The only tryptophan in this binding site sits near the target's C-terminal end, on a strand it shares with a glutamate and close to two valines. It gives the site a broad, greasy aromatic face. Around it the surface changes character: glutamates on neighboring strands, then loops carrying an aspartate, a lysine, an arginine and a proline. A binder therefore has to bury hydrophobic side chains in one place and answer charge in another. The target is the CppA protein from Bacillota, and the binder is a nanobody, a single antibody domain that makes contact mainly through three loops, CDR1, CDR2 and CDR3. A structure prediction model produced both the structures and the binding outcomes described here; none was measured, and whether any of these designs really binds is unknown.

Target sequence: MTLFDKVVFKTPVVRVNNRDLNIAFYESTLGFKLISEENAIAIFSSWENPENTFIIEESPEYRTRAVDGTKKLAKIVVKTSKKDIEQLLARDNDFEKIFQGQNGYAFEAVSPEGDHFILHCEDNLNELKEINKPEIKKEEHYKGISHFTFESITLNVLNKEESQSFYQDLFDGQFPIHLDFQEAEGDDLQIEPNETWDIEILENQVPSDFDLLALKKAIESKGYSAYLDAKETVLVLSDLSNIEIWFQK
Starting nanobody sequence: QVQLVESGGSLVQPGGSLRLSCAASGRTSGIYYVGWFRQAPGKEREFVAAINWSDGSTNYADSAKGRFTLSRDNTKNTVYLQMNSLKPDDTAVYYCAAIQYRLDPRPAHLYQYWGQGTQVTVSS

Co-folded model of the target and the binder:
Amino acid sequence: MTLFDKVVFKTPVVRVNNRDLNIAFYESTLGFKLISEENAIAIFSSWENPENTFIIEESPEYRTRAVDGTKKLAKIVVKTSKKDIEQLLARDNDFEKIFQGQNGYAFEAVSPEGDHFILHCEDNLNELKEINKPEIKKEEHYKGISHFTFESITLNVLNKEESQSFYQDLFDGQFPIHLDFQEAEGDDLQIEPNETWDIEILENQVPSDFDLLALKKAIESKGYSAYLDAKETVLVLSDLSNIEIWFQK
Amino acid sequence: QVQLVESGGSLVQPGGSLRLSCAASGRTSGIYYVGWFRQAPGKEREFVAAINWSDGSTNYADSAKGRFTLSRDNTKNTVYLQMNSLKPDDTAVYYCAAIQYRLDPRPAHLYQYWGQGTQVTVSS
Repeated sequence: MTLFDKVVFKTPVVRVNNRDLNIAFYESTLGFKLISEENAIAIFSSWENPENTFIIEESPEYRTRAVDGTKKLAKIVVKTSKKDIEQLLARDNDFEKIFQGQNGYAFEAVSPEGDHFILHCEDNLNELKEINKPEIKKEEHYKGISHFTFESITLNVLNKEESQSFYQDLFDGQFPIHLDFQEAEGDDLQIEPNETWDIEILENQVPSDFDLLALKKAIESKGYSAYLDAKETVLVLSDLSNIEIWFQK
Repeated sequence: QVQLVESGGSLVQPGGSLRLSCAASGRTSGIYYVGWFRQAPGKEREFVAAINWSDGSTNYADSAKGRFTLSRDNTKNTVYLQMNSLKPDDTAVYYCAAIQYRLDPRPAHLYQYWGQGTQVTVSS
């Protein structure tokens, strides 16, 4: 048993320029269910699994800006059902690419902020063949995606080996979502949070009896800093790209 | 690396008004919330109000709603707590605090930076 056996990846958190425009994308194109809209934050779930979570945060343009060049977030891969993929494709939306896989269709969609999502239903994501939009019979009572799982996130980083080593060394290769790193150049690839419209947080959930102080000490023993609140309910550290990694009870 | 200095605490009669200020300095660009808390003698520190540093939205404790207004001067790193219709139960040391993360602004234990406090006394 390792420290991370019971840690669950919850959601990426992305900063956006226009909350309403982005809500429309996530509801219509990805089929997410909006469950909360407080201040500048929108929280989504699926229609049948209330544990599913996705979060966006709007920032005013006078305090933040678009990313200059390459974004940190390259791609998010989401698994759902064959039926959900079909019914989302039946909607009158734009898709970047549409694919035929072994189990069913898949698609790539791009958010208003230029964030790329791949939705698929494969047991093992393998070769996808690009196709034209298929004719799909729309079910009158379809509300949206029934459930989803984040399978992987691809991040553009200044140094692939250093980023891989950071996560391997701190989490013993057991980070609760698969991260792929792509080496890239960009002025904003290490920018601090609250500055640009990009991914800012990888949010994990831990059991109520999880020892966050032990995790903090392990991180510090390897030369990194971590925030831990006085009641030991949330731990935050930054990766080499200044993406925050959260562990919450 | 954030410093907070409160000012404006004084003695005031019941029904009176008072404006508290919280001046933030240091790495203020990373602040997510600024909150006001108060602590009466022998009591735990309690939430009064918080403002989102970026969009100006506010959260108020039930005891503050309708009487207190929290605002930020966009040209300064200063937050104001306007307190009206003051009651003897409002007597406390008032603390300004800040969080650099998008956490619930109400629990005091989540706040990273704290001012030294300013005394508000409402005579009874």

Residues were numbered sequentially along each chain, not by an antibody scheme. In the starting model, CDR3 covered the hydrophobic patch. The binder's Leu103 lay against the target's Tyr227, Val234 and Trp246, and its Tyr101 against Tyr227, Val236 and Glu244. Binder Arg102 paired with target Glu57 and touched Ile41. Further along CDR3, His109, Leu110 and Gln112 followed the target loop from Tyr227 to Lys231. In CDR1, Tyr32 hydrogen-bonded to Glu57. In CDR2, Ser54 and Ser57 met Tyr62, Arg63 and Asn39. One framework residue, Arg72, sat close to target Arg63, a pairing of like charges. Each round below applied its substitutions to the template, meaning the best design up to that point.

The first round changed histidine 109 to tyrosine, in CDR3. The histidine had hydrogen-bonded to target Asp229, shared a backbone hydrogen bond with Ala230 and rested on Lys231. The result was a predicted gain, and Tyr109 entered the template. The new side chain lay against Asp229 and Lys231, while the listed hydrogen bonds were gone. The larger aromatic ring probably made up for them with more contact surface.

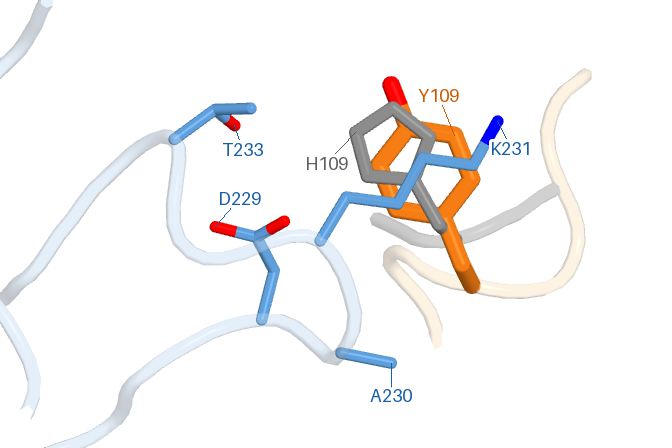
Close-up of histidine 109 to tyrosine, with the old side chain in gray, the new one in orange and target residues Asp229, Ala230, Lys231 and Thr233 in blue. Dashes in these pictures mark polar contacts in a single prediction; the text counts only contacts that most of the models share.

The next round took tyrosine 101 to valine. This CDR3 tyrosine had covered target Tyr227, Val236 and Glu244. Predicted affinity fell sharply, and the template kept its tyrosine. The model no longer placed the variant with confidence, so there were no new contacts to read. Valine is much smaller and has no ring or hydroxyl, which likely left that surface poorly filled.

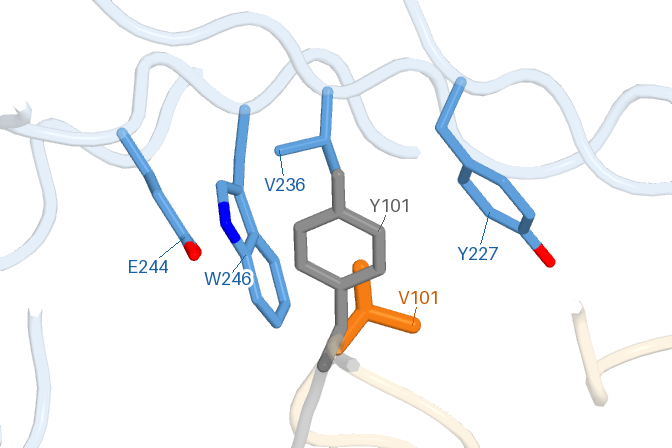
Close-up of tyrosine 101 to valine, near target residues Tyr227, Val236, Glu244 and Trp246.

Leucine 103 to isoleucine followed, at the center of the hydrophobic patch, where the leucine touched target Tyr227, Val234 and Trp246. The substitution was predicted to destabilize the complex severely, and it was dropped. Again the model found no reliable placement. Both residues are equally greasy, so the difference probably lay in shape, isoleucine being branched closer to the backbone.

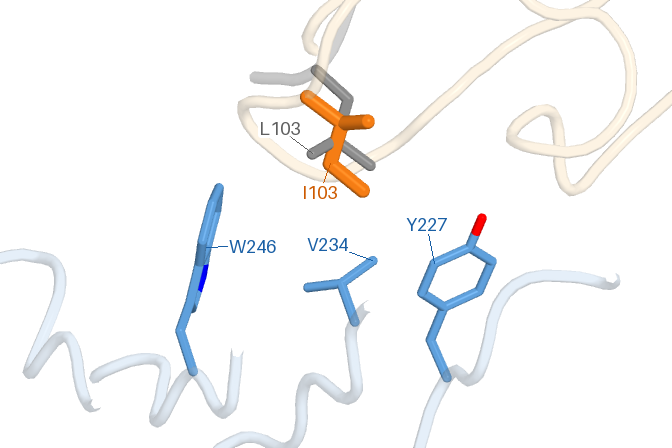
Close-up of leucine 103 to isoleucine, near target residues Tyr227, Val234 and Trp246.

Attention then moved to CDR2, with aspartate 55 to tyrosine. The aspartate had rested on target Pro60. Predicted affinity was essentially unchanged, so the template stayed as it was. The tyrosine left Pro60 and settled against Ala40 instead. One modest contact seems to have been exchanged for another.

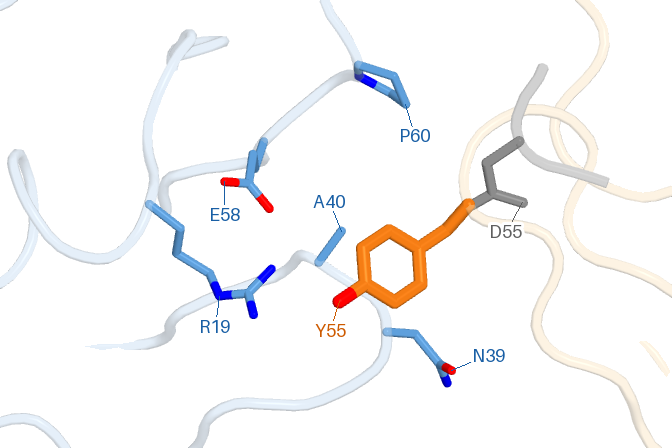
Close-up of aspartate 55 to tyrosine, near target residues Arg19, Asn39, Ala40, Glu58 and Pro60.

Two CDR3 substitutions came together in the following round: glutamine 100 to tyrosine and leucine 103 to tyrosine. Gln100 had made only marginal contact with target Glu244, whereas Leu103 held its place against Tyr227, Val234 and Trp246. The pair brought a large predicted loss and was not kept. No dependable pose emerged. Tyrosine is bulkier and more polar than leucine, which may have suited the patch badly, but the pair cannot show how much each substitution contributed.

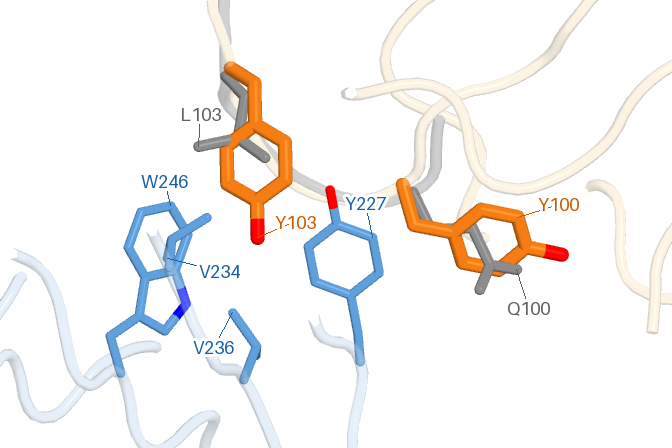
Close-up of leucine 103 to tyrosine and glutamine 100 to tyrosine, with the variant laid onto the earlier design's pose, near target residues Tyr227, Val234, Val236 and Trp246.

Position 109 came up again, this time as tyrosine 109 to serine. The tyrosine had lain against target Asp229 and Lys231. The change was expected to reduce affinity, by a clear but not extreme margin, and Tyr109 remained. Serine regained a backbone hydrogen bond with Ala230 and still touched Lys231, but its contact with Asp229 was gone. A side chain this small probably could not replace the surface of the ring.

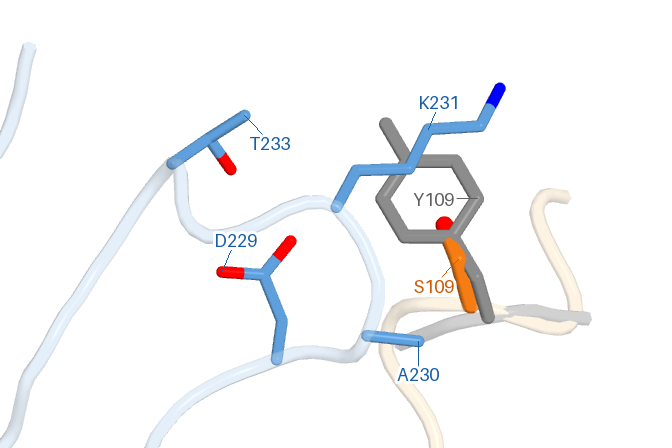
Close-up of tyrosine 109 to serine, near target residues Asp229, Ala230, Lys231 and Thr233.

One position along, leucine 110 was changed to histidine. The leucine's backbone had hydrogen-bonded to target Tyr227, and its side chain had rested against Asp229. Predicted affinity dropped steeply, and leucine stayed in the template. The variant had no trustworthy pose. The earlier contacts do not explain so large an effect, since a histidine beside an aspartate is not an obvious clash.

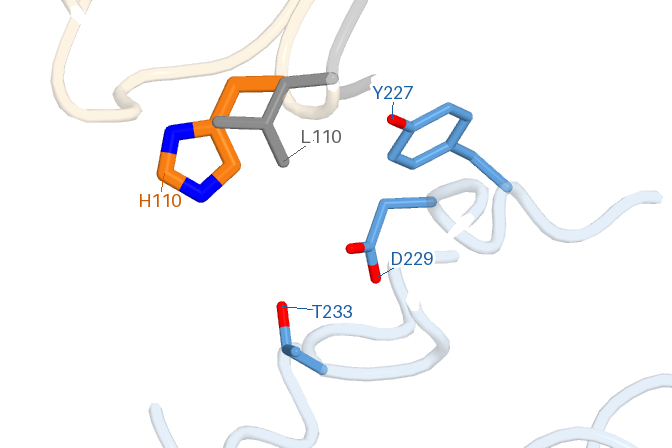
Close-up of leucine 110 to histidine, near target residues Tyr227, Asp229 and Thr233.

A triple substitution came next: tyrosine 32 to asparagine, tyrosine 101 to histidine and arginine 102 to alanine. Tyr32 had hydrogen-bonded to target Glu57 and lain against it, Tyr101 had covered Tyr227, Val236 and Glu244, and Arg102 had formed a salt bridge with Glu57 while touching Ile41. The combination was predicted to destabilize the complex strongly, and all three were discarded. The model offered no confident arrangement. Losing the arginine's charge opposite Glu57 may have contributed, though the round could not separate the three.

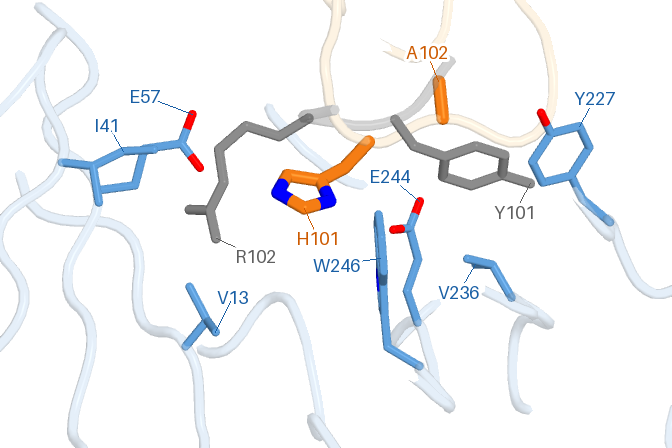
Close-up of tyrosine 101 to histidine and arginine 102 to alanine, near target residues Val13, Ile41, Glu57, Tyr227, Val236, Glu244 and Trp246.

Another triple joined arginine 27 to lysine in CDR1 with glutamine 100 to serine and leucine 103 to alanine in CDR3. Arg27 had paired with target Glu192 and lain along it, Gln100 had grazed Glu244, and Leu103 had held the patch of Tyr227, Val234 and Trp246. This produced a plain predicted loss, and the template was left alone. Lys27 kept the salt bridge, and Ser100 still just reached Glu244, but Ala103 had no steady contact. Nearby, Tyr101 gained Val234 and lost Glu244, while the backbone of Ser54 picked up a hydrogen bond to Arg63. The small alanine, leaving the patch uncovered, is the likeliest source of the loss, though not an isolated one.

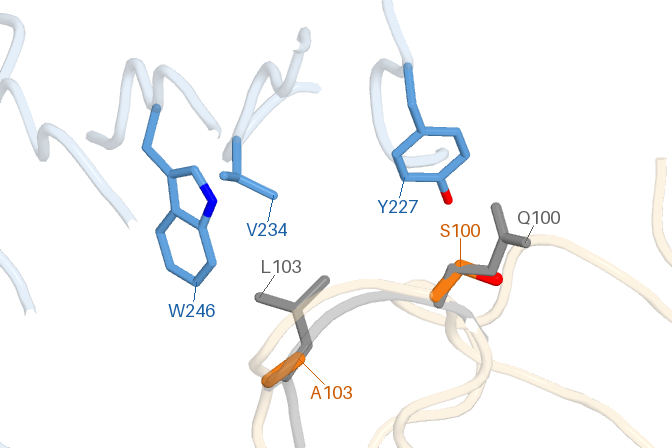
Close-up of leucine 103 to alanine and glutamine 100 to serine, near target residues Tyr227, Val234 and Trp246.

Tyrosine 32 to aspartate was then paired with leucine 110 to phenylalanine. Tyr32 had contacted target Glu57, and Leu110 had combined its backbone bond to Tyr227 with contact to Asp229. Here too predicted affinity fell by a large margin, and neither substitution was carried forward. No pose could be relied on. An aspartate facing Glu57 would set two negative charges near each other, a plausible cause, but the phenylalanine's share remained unknown.

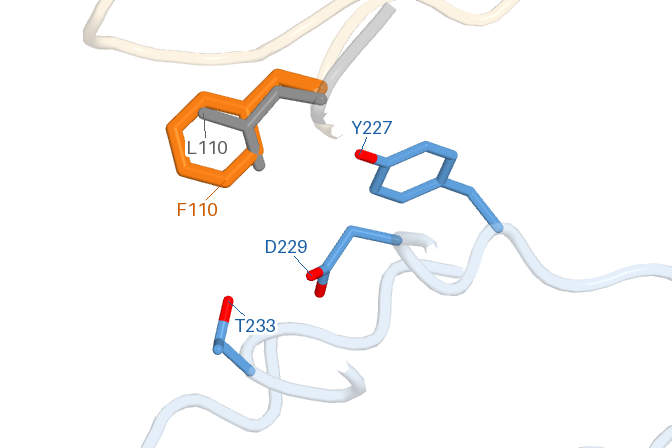
Close-up of leucine 110 to phenylalanine, with the variant laid onto the earlier design's pose, near target residues Tyr227, Asp229 and Thr233.

Tyrosine 32 to asparagine, seen earlier within a triple, was next tried alone. The template's tyrosine still hydrogen-bonded to target Glu57 and lay against it. The result was a clear predicted loss, smaller than that of the triple, and Tyr32 was retained. Asn32 had no lasting contact with the target. It is shorter and lacks the aromatic ring, which probably cost it the reach to Glu57.

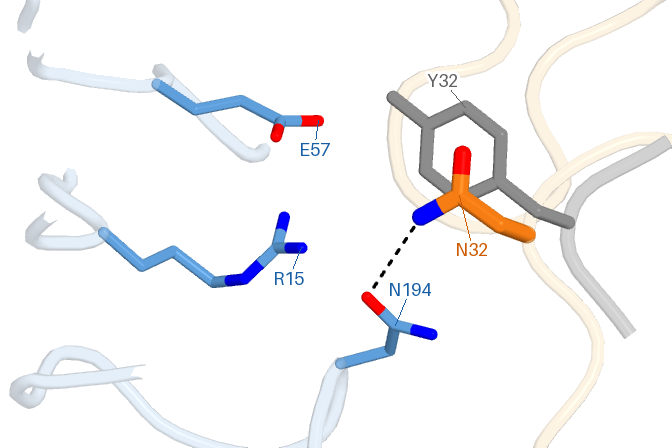
Close-up of tyrosine 32 to asparagine, near target residues Arg15, Glu57 and Asn194.

The next substitution was tyrosine 109 to lysine, at the spot where the ring met target Asp229 and Lys231. It was expected to reduce affinity greatly, so the tyrosine stayed. The model gave no firm placement. Asp229 might have welcomed a positive charge, but Lys231 would repel it, and the aromatic surface was lost as well.

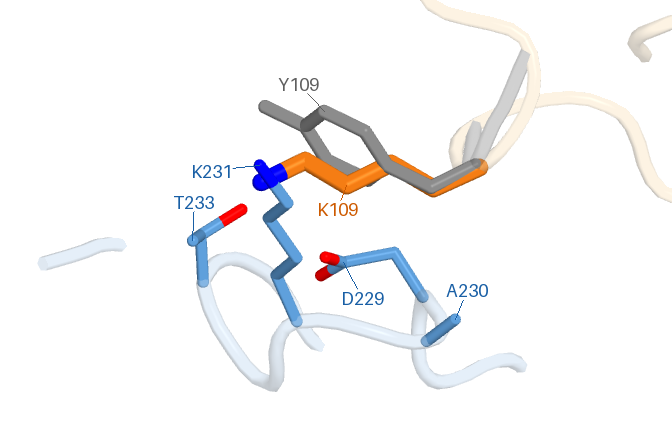
Close-up of tyrosine 109 to lysine, with the variant laid onto the earlier design's pose, near target residues Asp229, Ala230, Lys231 and Thr233.

A lysine was also tried at position 101, replacing the tyrosine that lay over target Tyr227, Val236 and Glu244. A severe predicted loss followed, and the template did not change. As with valine, the pose was no longer dependable. Glu244 offered a possible charge partner, but that evidently did not compensate; a flexible charged chain is probably a poor substitute for a ring beside Tyr227 and Val236.

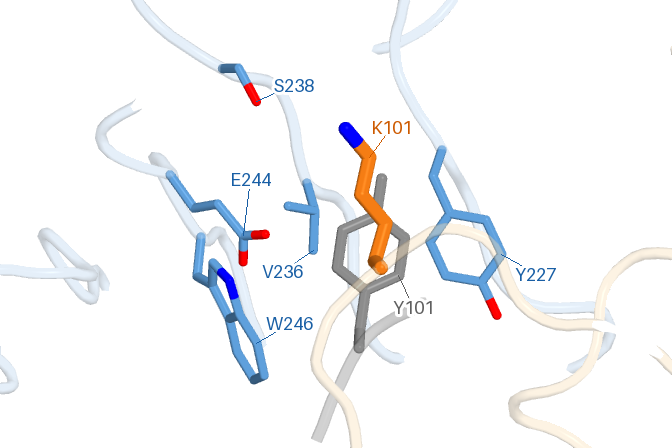
Close-up of tyrosine 101 to lysine, near target residues Tyr227, Val236, Ser238, Glu244 and Trp246.

Arginine 102 to valine and tyrosine 109 to isoleucine were introduced as a pair. Arg102 had bridged to target Glu57 and touched Ile41, and Tyr109 had lain against Asp229 and Lys231. The complex was predicted to be strongly destabilized, and both original residues were kept. No confident contacts remained. Valine cannot answer the charge of Glu57, and isoleucine has no ring to offer at 109, but the two effects could not be told apart.

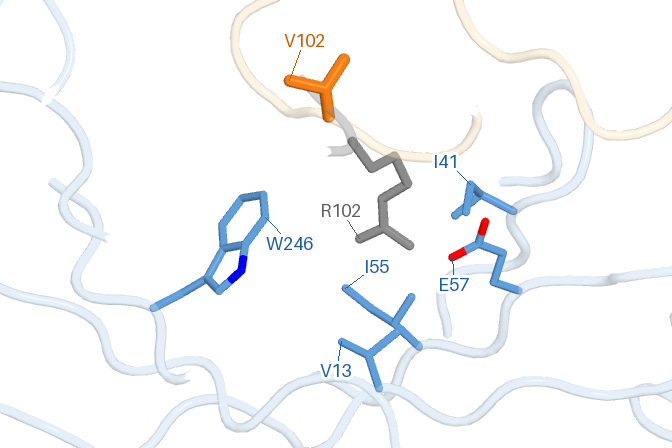
Close-up of arginine 102 to valine, near target residues Val13, Ile41, Ile55, Glu57 and Trp246.

In CDR2, serine 54 to valine was combined with serine 57 to asparagine. Ser54 had rested on target Arg63, while Ser57 by then had no steady partner. Predicted affinity rose plainly, and both substitutions joined the template. Val54 lay against Asn194 and its backbone hydrogen-bonded to Arg63, as did that of neighboring Trp53. Asn57 came only lightly near Asn39 and Ala40. The larger valine may have filled the contact better, but the round did not isolate it from the asparagine.

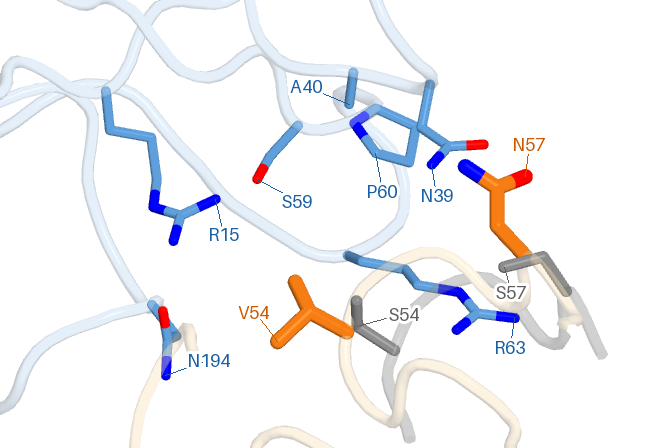
Close-up of serine 54 to valine and serine 57 to asparagine, near target residues Arg15, Asn39, Ala40, Ser59, Pro60, Arg63 and Asn194.

The next round combined arginine 27 to asparagine, aspartate 55 to tryptophan and leucine 103 to isoleucine. Arg27 had paired with target Glu192, Asp55 had rested on Pro60, and Leu103 had covered Tyr227, Val234 and Trp246. The trio caused a large predicted loss and was set aside. Its pose was unreliable. Isoleucine 103 had been just as damaging alone, so it may account for much of this; the other two could not be judged.

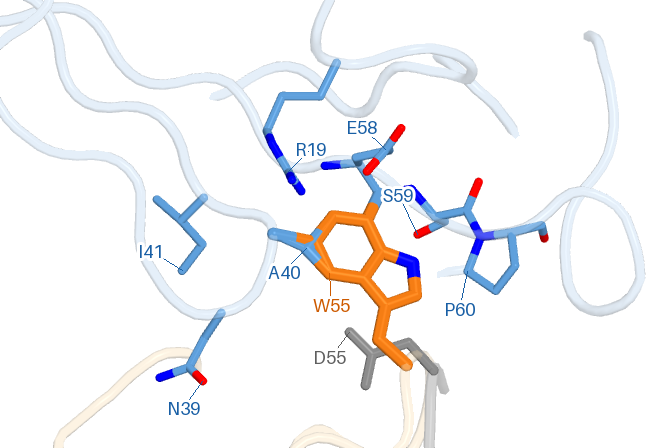
Close-up of aspartate 55 to tryptophan, near target residues Arg19, Asn39, Ala40, Ile41, Glu58, Ser59 and Pro60.

A further triple changed serine 29 to arginine in CDR1, aspartate 55 to asparagine in CDR2 and leucine 110 to tyrosine in CDR3. Ser29 had hydrogen-bonded to target Glu192, Asp55 had touched Pro60, and Leu110 had its backbone bond to Tyr227 and its contact with Asp229. The set was predicted to stabilize the complex, a plain gain, and all three entered the template. Arg29 now formed a salt bridge with Glu195, while Asn55 and Tyr110 kept the contacts of the residues they replaced. The new pairing of opposite charges is the most visible reason, though the three were never tested apart.

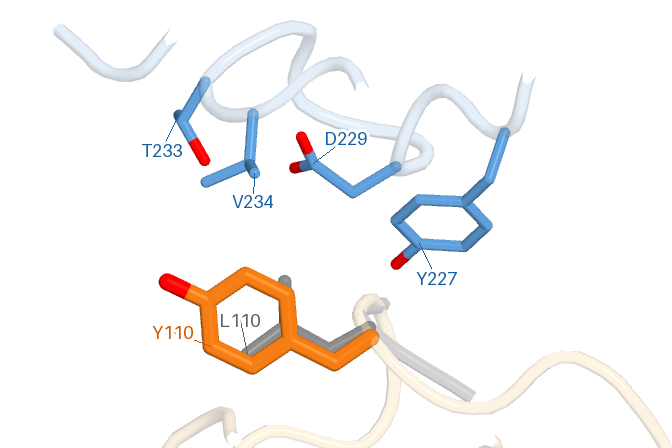
Close-up of leucine 110 to tyrosine, near target residues Tyr227, Asp229, Thr233 and Val234.

That template was the best design overall. It carried Arg29, Val54, Asn55, Asn57, Tyr109 and Tyr110, and its predicted gain over the starting nanobody was large, although the model was only moderately confident in the interface. In this last model Arg102 paired with target Glu203 rather than Glu57, and both it and Tyr101 also reached Trp246.

Best design sequence: QVQLVESGGSLVQPGGSLRLSCAASGRTRGIYYVGWFRQAPGKEREFVAAINWVNGNTNYADSAKGRFTLSRDNTKNTVYLQMNSLKPDDTAVYYCAAIQYRLDPRPAYYYQYWGQGTQVTVSS

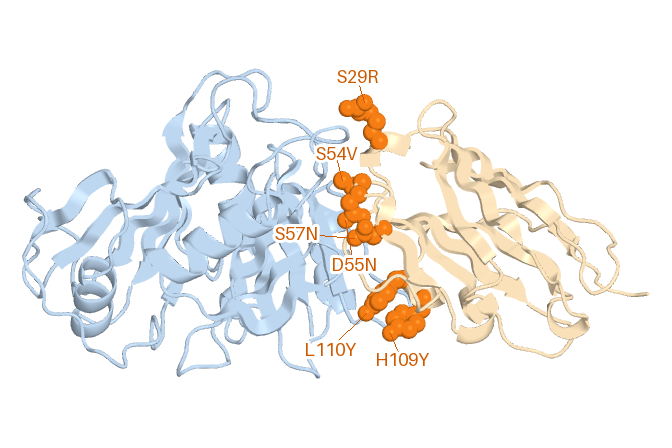
The whole final complex, with the target in pale blue, the binder in pale orange and the side chains that differ from the start shown as orange spheres.

Taken together, the predictions favor a binder that treats this target as a hydrophobic patch with a charged rim. At the patch of Tyr227, Val234, Val236 and Trp246, they favor leucine at binder position 103 and tyrosine at 101. Isoleucine at 103 was costly alone, and alanine and tyrosine there appeared only in losing combinations. Valine and lysine each failed at 101, so neither bulk nor charge alone seems to replace the tyrosine.

Facing Asp229 and Lys231, position 109 favors a tyrosine; serine was too little, and lysine was worse still. Position 110 is less settled. Histidine did badly there alone, tyrosine was accepted within a winning set, and phenylalanine was never separated from a change at 32.

For the glutamates, the predictions favor tyrosine at 32 and, more tentatively, arginine at 102, whose replacements were always tested alongside others. An arginine at 29 looks promising against Glu195, with the same caution, and a positive charge at 27 can pair with Glu192. A negative charge facing Glu57 is best avoided.

CDR2 appears more forgiving. Valine 54 and asparagine 57 helped as a pair, and position 55 took tyrosine without harm and asparagine within a gain. Binder Arg72, still close to target Arg63, was never varied and remains an open question.